The starting design is a 72-residue helical minibinder set against a bacterial DOPA-dioxygenase-like protein.

Target sequence: MNKKTDITGFHAHIYFDTVSREAAARIREGLGAKFDVRLGRWHEQRVGPHPKSMYQVAFLPHQFGEVVPWLMVNREGLDILVHPETGDDVKDHTDNSLWLGEKLPLNIEFLQRLKTI

Starting binder: MSALLRFFDSPRFQATLKDITDDEQKSAVKRIVAKLKKAPPSQYAELLEPLFAYLPDYPEIIEKLKELYAQQ

This is the structural model for those sequences.
């Protein structure tokens, strides 16, 4: 294989609603206390392709093996998207994505449209 | 250059870009603005729609952009 996809980072998106916001806050506090990750802004309104409220957590490839298992057992039932940063947004949110819990309906058509314009 | 495109270089819009801390959000906004600067006016509506989707925290900016678009 003479070409490889570089992963420069990962994002986790913790999805929540009015009922689960306190759980999302506990997860966020836990992430900040245990890991040197970048905690993104609370998005109460939908942003980009994301179908509901969420916040982003950005972390480095070497942290994947600690952050993701922690999320697996501490997500309190919340749905979480984990995806790499490869430079291909569409593929990162589809073929390259990992869902903890239920796979939510991302606006992939939106991402595809941006790529072609 | 239209007033819409000039607004992206304004102090007000640049301050908005600096306020965006999430790298996915900032990168998307920058990419869409870059596409707008190279696009013919016939494509502005198609590019502004996704731009608005990345700026929900900045309703005043969205309203200004809609105003400037309507004046083109």
């Amino acid at each position: 294989m003479n070409k490889k996809t570089d992963i420069t980072g990962f994002h986790a998106h913790i999805y929540f609603d009015t009922v689960s916001r306190e759980a999302a806050a506990r997860i966020r506090e836990g992430l900040g206390a245990k890991f040197d990750v970048r905690l993104g802004r609370w998005h109460e309104q939908r942003v980009g392709p994301h179908p509901k409220s969420m916040y982003q957590v950005a972390f480095l490839p070497h942290q994947f093996g600690e952050v993701v298992p922690w999320l697996m057992v501490n997500r309190e039932g919340l749905d979480i998207l984990v995806h790499p940063e490869t430079g291909d947004d569409v593929k990162d949110h589809t073929d390259n994505s990992l869902w903890l819990g239920e796979k939510l309906p991302l606006n992939i058509e939106f991402l595809q449209r941006l790529k072609t314009i | 250059m239209s007033a819409l495109l000039r607004f992206f270089d304004s102090p007000r819009f640049q301050a908005t870009l600096k306020d965006i801390t999430d790298d996915e959000q900032k990168s998307a906004v920058k990419r869409i603005v870059a596409k707008l600067k190279k696009a013919p006016p016939s494509q502005y509506a198609e590019l502004l729609e996704p731009l608005f989707a990345y700026l929900p925290d900045y309703p005043e900016i969205i309203e200004k952009l809609k105003e400037l678009y309507a004046q083109q």

Binder D22, D23 and E24 reach a histidine-rich patch of target strands and loop. Helices 3 and 4 lie against the target's C-terminal stretch, from F110 to I117, while binder residues 53 to 58 follow the target loop from R41 to P49. Every structure here is computed, and every binding outcome is inferred from those models, not measured. Each variant is made from the best design so far, called the template, and compared with it.

What does P56I do in the loop after binder helix 4?

Prediction: The variant binds more weakly in silico and is set aside. Isoleucine still touches target Q45 and V47, but the backbone hydrogen bond to Q45 disappears. Proline's ring may hold the loop in shape for that bond.

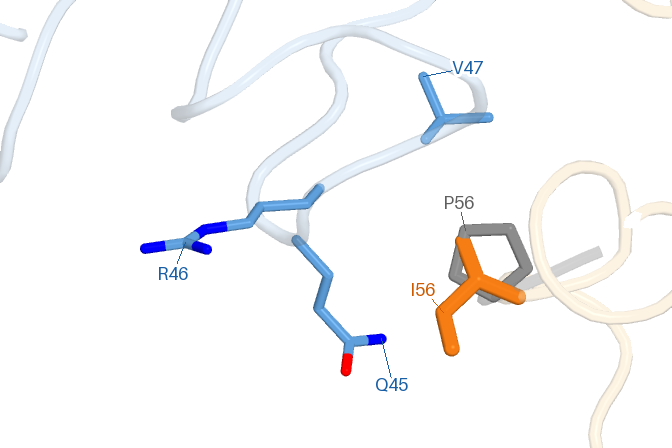
P56I beside target Q45, R46 and V47, with the old side chain gray, the new one orange and target residues blue. Dashes in these pictures mark polar contacts in a single prediction; only those that persist from model to model count as bonds in the text.

How do R31K and K35W in helix 3 combine with Y54I in helix 4?

Prediction: The predicted effect is strongly negative, and the template stays. Position 31 loses its salt bridge to target D89, and position 35 its hydrogen bond to the backbone of target I117. Isoleucine 54 still meets target F110 but leaves G48 and P49, while binder E24 loses its bond to target H13. No single replacement can be blamed.

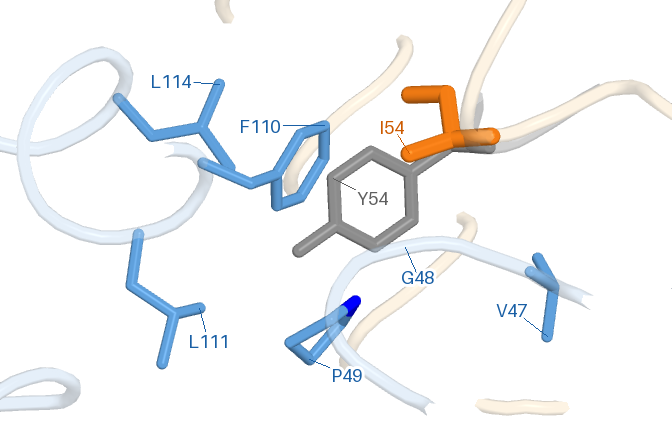
Y54I among target G48, P49, F110 and L114.

What follows from E24Y in helix 3?

Prediction: It greatly underperforms in silico and is dropped. Glutamate hydrogen-bonds to target H13, whereas with tyrosine the binder cannot be placed reliably. A bulky, neutral ring probably suits this histidine cluster less than a carboxylate does.

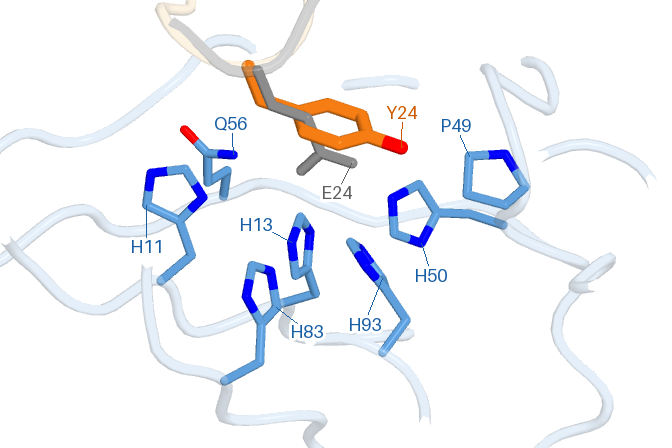
E24Y with target H11, H13, H83 and H93.

What happens when Y54H is paired with P56G?

Prediction: The variant is predicted to bind far more weakly and is not kept. The template's tyrosine rests on target G48, P49 and F110, and its proline on Q45 and V47. The variant has no dependable pose, perhaps because of the smaller ring, a looser loop, or both.

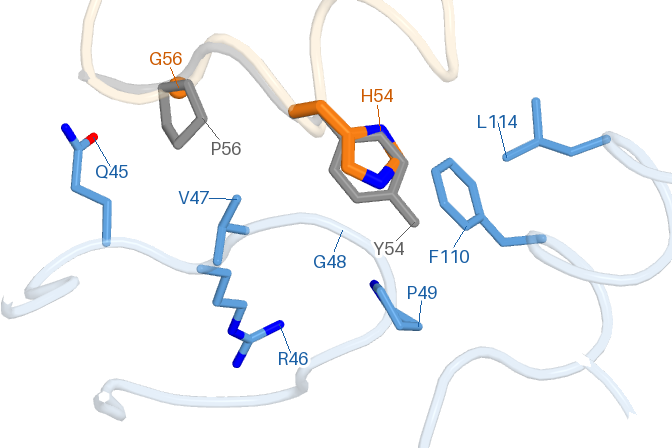
Y54H and P56G overlaid on the template's pose, near target Q45, V47, P49 and F110.

How does R31M in helix 3 fare?

Prediction: It is predicted to bind more tightly and becomes the template. A salt bridge to target D89 gives way to contact with target L114. Methionine plausibly extends the nonpolar patch that binder I32 already forms there.

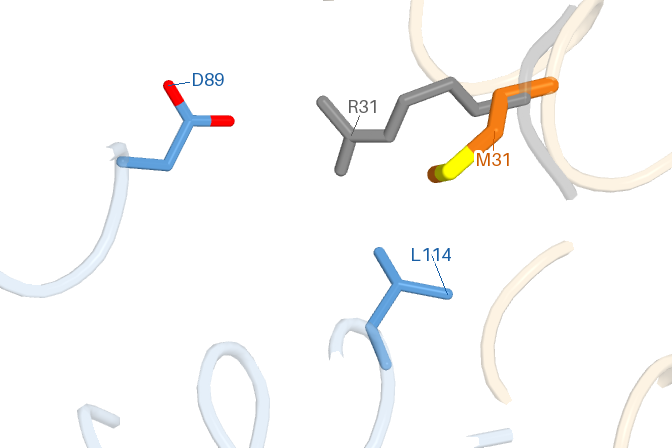
R31M with target D89 and L114.

What comes of D23W with M31I, both in helix 3?

Prediction: The pair underperforms badly in silico, so neither stays. Binder D23 hydrogen-bonds to target H11 and Q56 and pairs with R38, while binder M31 meets target L114. No trustworthy complex emerges for the variant. Tryptophan may crowd the polar site, though its effect is not isolated.

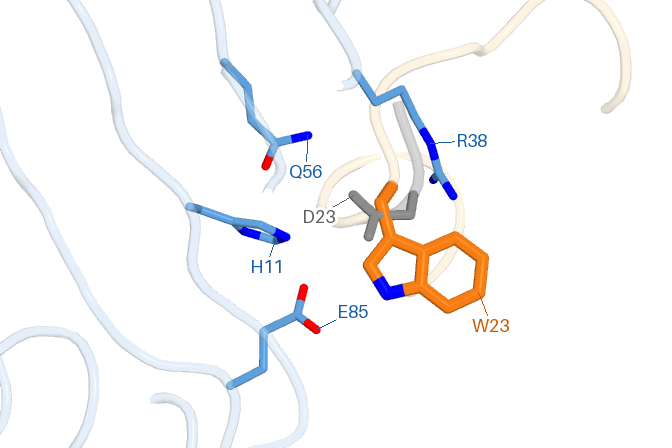
D23W near target H11, R38, Q56 and E85.

Does P40K, in the loop after helix 3, make a difference?

Prediction: Modelled binding is essentially unchanged, and the template stands. Neither residue makes lasting contact with the target. A salt bridge from binder D57 to target R41 is lost at no evident cost.

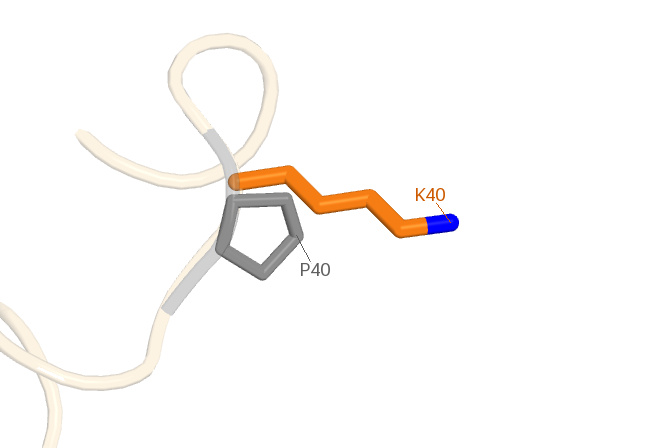
P40K, with no target residue near enough to draw.

What is the joint effect of R12Q, D23S and D57E?

Prediction: The predicted effect is positive, and all three enter the template. Position 12, in helix 2, makes no stable target contact either way. Serine 23 only grazes aspartate's former partners. In the loop, E57 keeps the hydrogen bond to target H43 and lies against R41 in place of a salt bridge. These contacts do not clearly explain the gain.

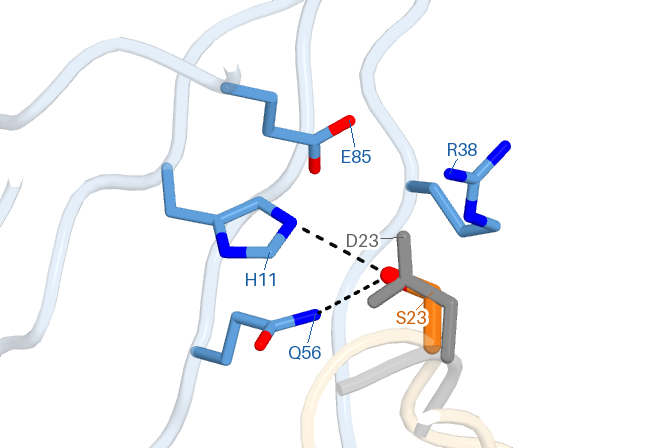
D23S near target H11, R38, Q56 and E85.

How does the binder respond to D22L, just before helix 3, plus L47I in helix 4?

Prediction: Much weaker binding is expected, and both are discarded. Binder D22 sits against target G40 and hydrogen-bonds to H43 and the R41 backbone, while binder L47 touches target I117. The variant's placement is uncertain. Leucine cannot make aspartate's side-chain bonds, but L47I may contribute too.

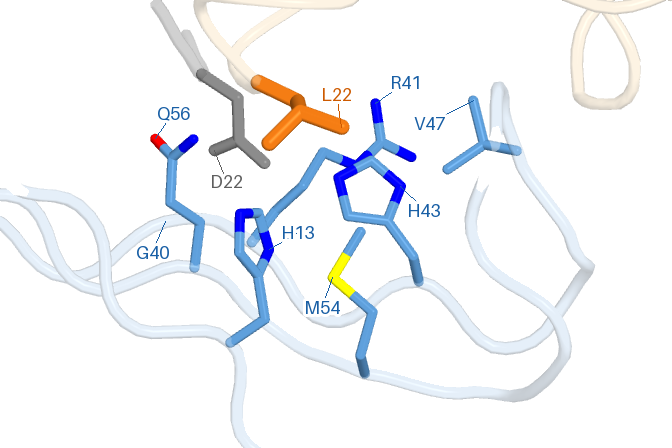
D22L beside target G40, R41 and H43.

What about E24T?

Prediction: A large negative effect is predicted, so glutamate stays. In this template it hydrogen-bonds to target H13 and H93, and with threonine no reliable pose is found. The shorter, uncharged side chain probably cannot reach those histidines.

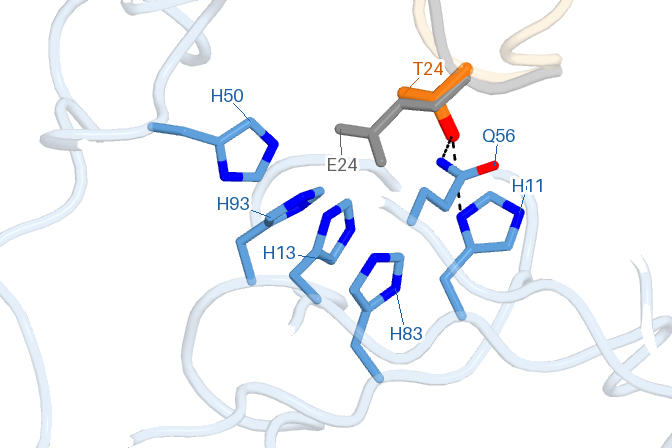
E24T with target H11, H13, H83 and H93.

Where does P56Q leave the design?

Prediction: It underperforms the template by a wide margin in silico and is rejected. Glutamine only brushes target Q45 and R46, giving up the V47 contact and the backbone bond to Q45. Binder D22 also slips off target G40. Isoleucine preserves the packing at position 56, which may explain its milder penalty.

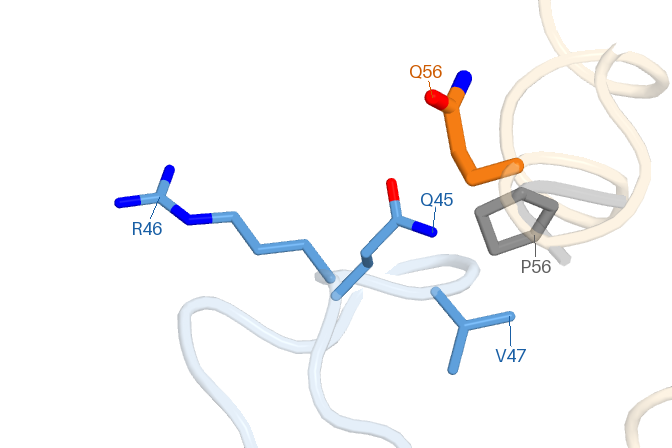
P56Q beside target Q45, R46 and V47.

What if E24Y accompanies M31I?

Prediction: This variant is predicted to bind far more weakly, leaving the template as it is. Binder E24 bonds to target H13 and H93, and binder M31 touches target L114, but the new contacts cannot be modelled with confidence. E24Y alone has a similar effect on the starting design, so little is learned about M31I.

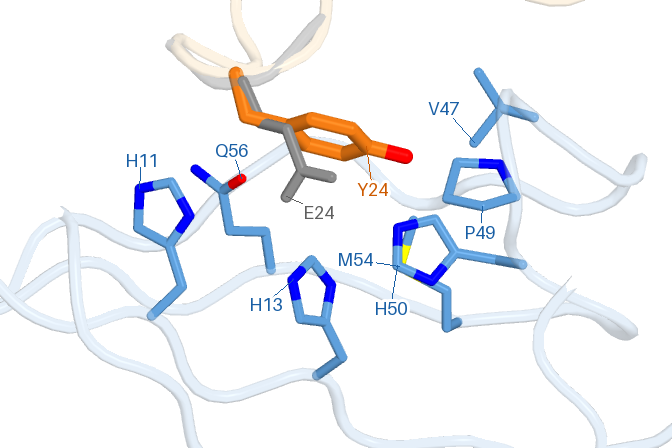
E24Y overlaid on the template's pose, near target H11, H13 and H50.

How does S23D, a return to aspartate, compare?

Prediction: It outperforms the template in silico and is adopted. Hydrogen bonds to target H11 and Q56 and the salt bridge to R38 return, apparently outweighing the like charge of nearby target E85. The earlier three-way gain therefore probably comes from R12Q, D57E or both.

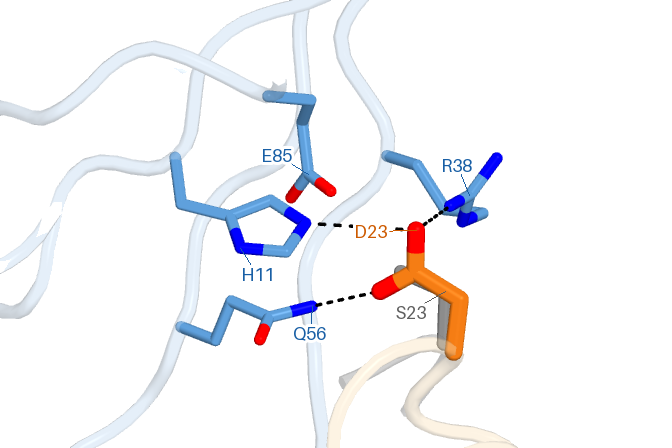
S23D near target H11, R38, Q56 and E85.

What does D23E change?

Prediction: Binding is predicted to weaken, and aspartate remains. Glutamate carries the same charge but merely skims target R38 and Q56, without the hydrogen bonds or salt bridge. Side-chain length seems to matter here as well as charge.

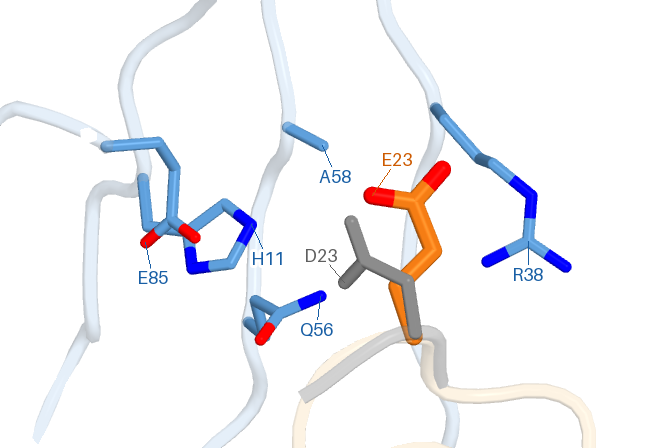
D23E near target H11, R38, Q56 and E85.

What results from P50Y in helix 4 together with E57Y?

Prediction: The computed effect is sharply negative, and neither is retained. Tyrosine 50 keeps target F110 and L114 and adds R113. Tyrosine 57 keeps target R41 and H43 and adds a hydrogen bond to the E44 backbone. Binder P56 loses its backbone bond to target Q45, but the contacts hardly account for so large a drop.

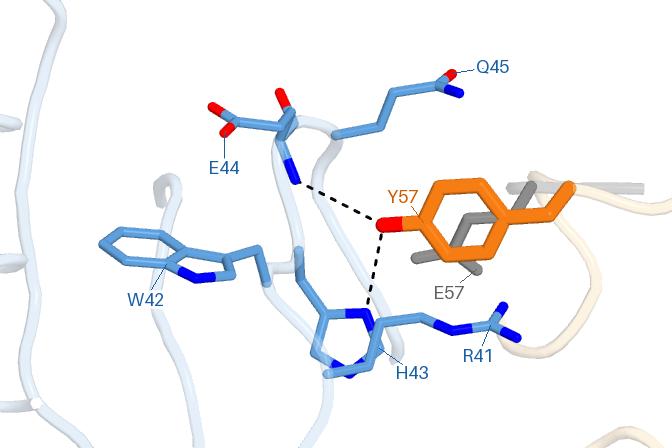
E57Y along target R41, H43, E44 and Q45.

How do D23L, A53L and E57L perform together?

Prediction: They underperform severely in silico and are left behind. The model yields no credible pose. Leucine cannot supply the side-chain hydrogen bonds of binder D23 or E57. Binder A53, in helix 4, touches target F110 and bonds backbone to backbone with target G48, so it may have little room to grow. These possible causes cannot be separated.

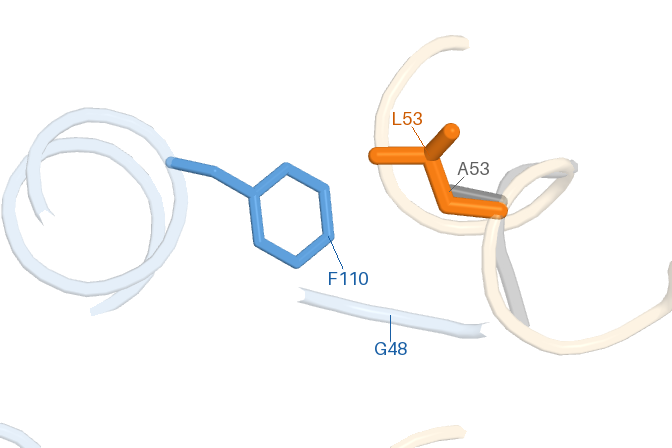
A53L overlaid on the template's pose, with target G48 and F110.

What do A3P in helix 1 and P50A do as a pair?

Prediction: Tighter binding is predicted, making this the template. Position 3 has no persistent target contact. Alanine 50 keeps target F110 but loses L114, and binder E46 now rests against target R113. Removing proline may relax helix 4, although neither replacement is tested alone.

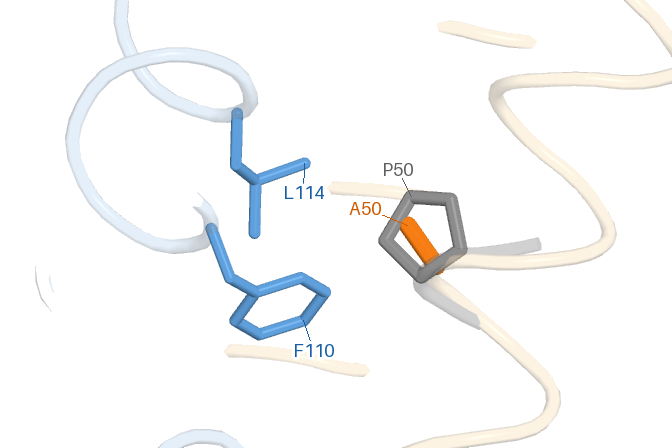
P50A with target F110 and L114.

What is the effect of K35M in helix 3?

Prediction: The variant is expected to bind much more weakly, so lysine stays. Lysine hydrogen-bonds to the backbone of target I117, and with methionine the pose becomes unreliable. Neither methionine nor the earlier tryptophan offers a charged amino group, which may be what this end of the target chain needs.

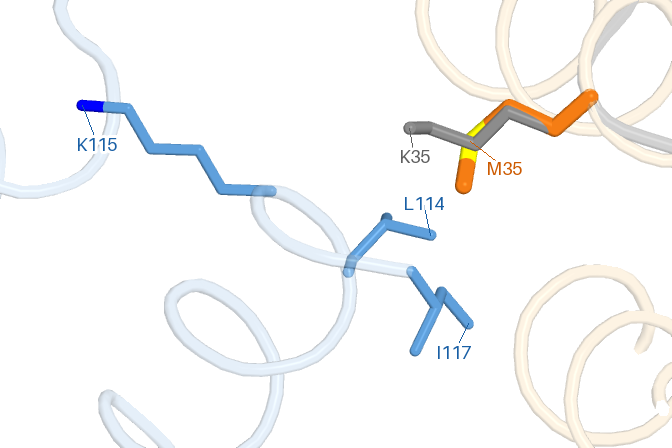
K35M overlaid on the template's pose, near target L114, K115 and I117.

The best design overall carries A3P, R12Q, R31M, P50A and D57E. It is predicted to bind far more tightly than the starting design, with a confidently modelled interface.

Final binder: MSPLLRFFDSPQFQATLKDITDDEQKSAVKMIVAKLKKAPPSQYAELLEALFAYLPEYPEIIEKLKELYAQQ

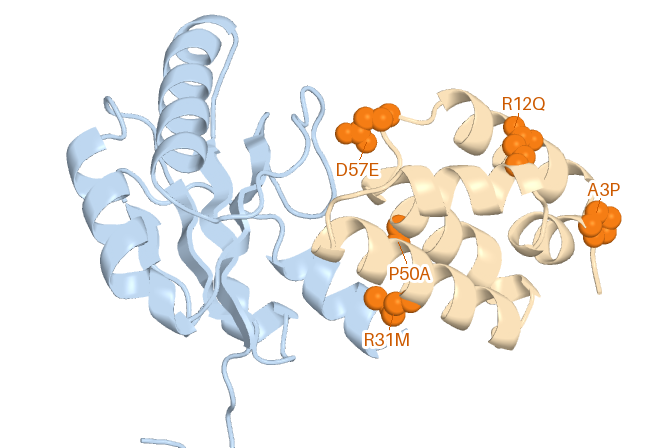
The final complex, with the target pale blue, the binder pale orange and side chains that differ from the start as orange spheres.

Against this target, the predictions favor an acidic run at binder positions 22 to 24, facing the target's histidines. Single replacements support aspartate at 23 and glutamate at 24, while the case for D22 rests on its contacts and a paired change. Toward the target's C-terminus, they favor methionine at binder position 31 against target L114, and lysine at 35 for the backbone of target I117.

Along the target loop, the models prefer proline at binder position 56. With less direct evidence, they also favor a small residue at 53, tyrosine at 54, glutamate at 57, and alanine at 50 beside target F110. They argue against resizing or neutralizing the acidic run, replacing binder K35 or P56, and adding bulky side chains merely to gain contacts.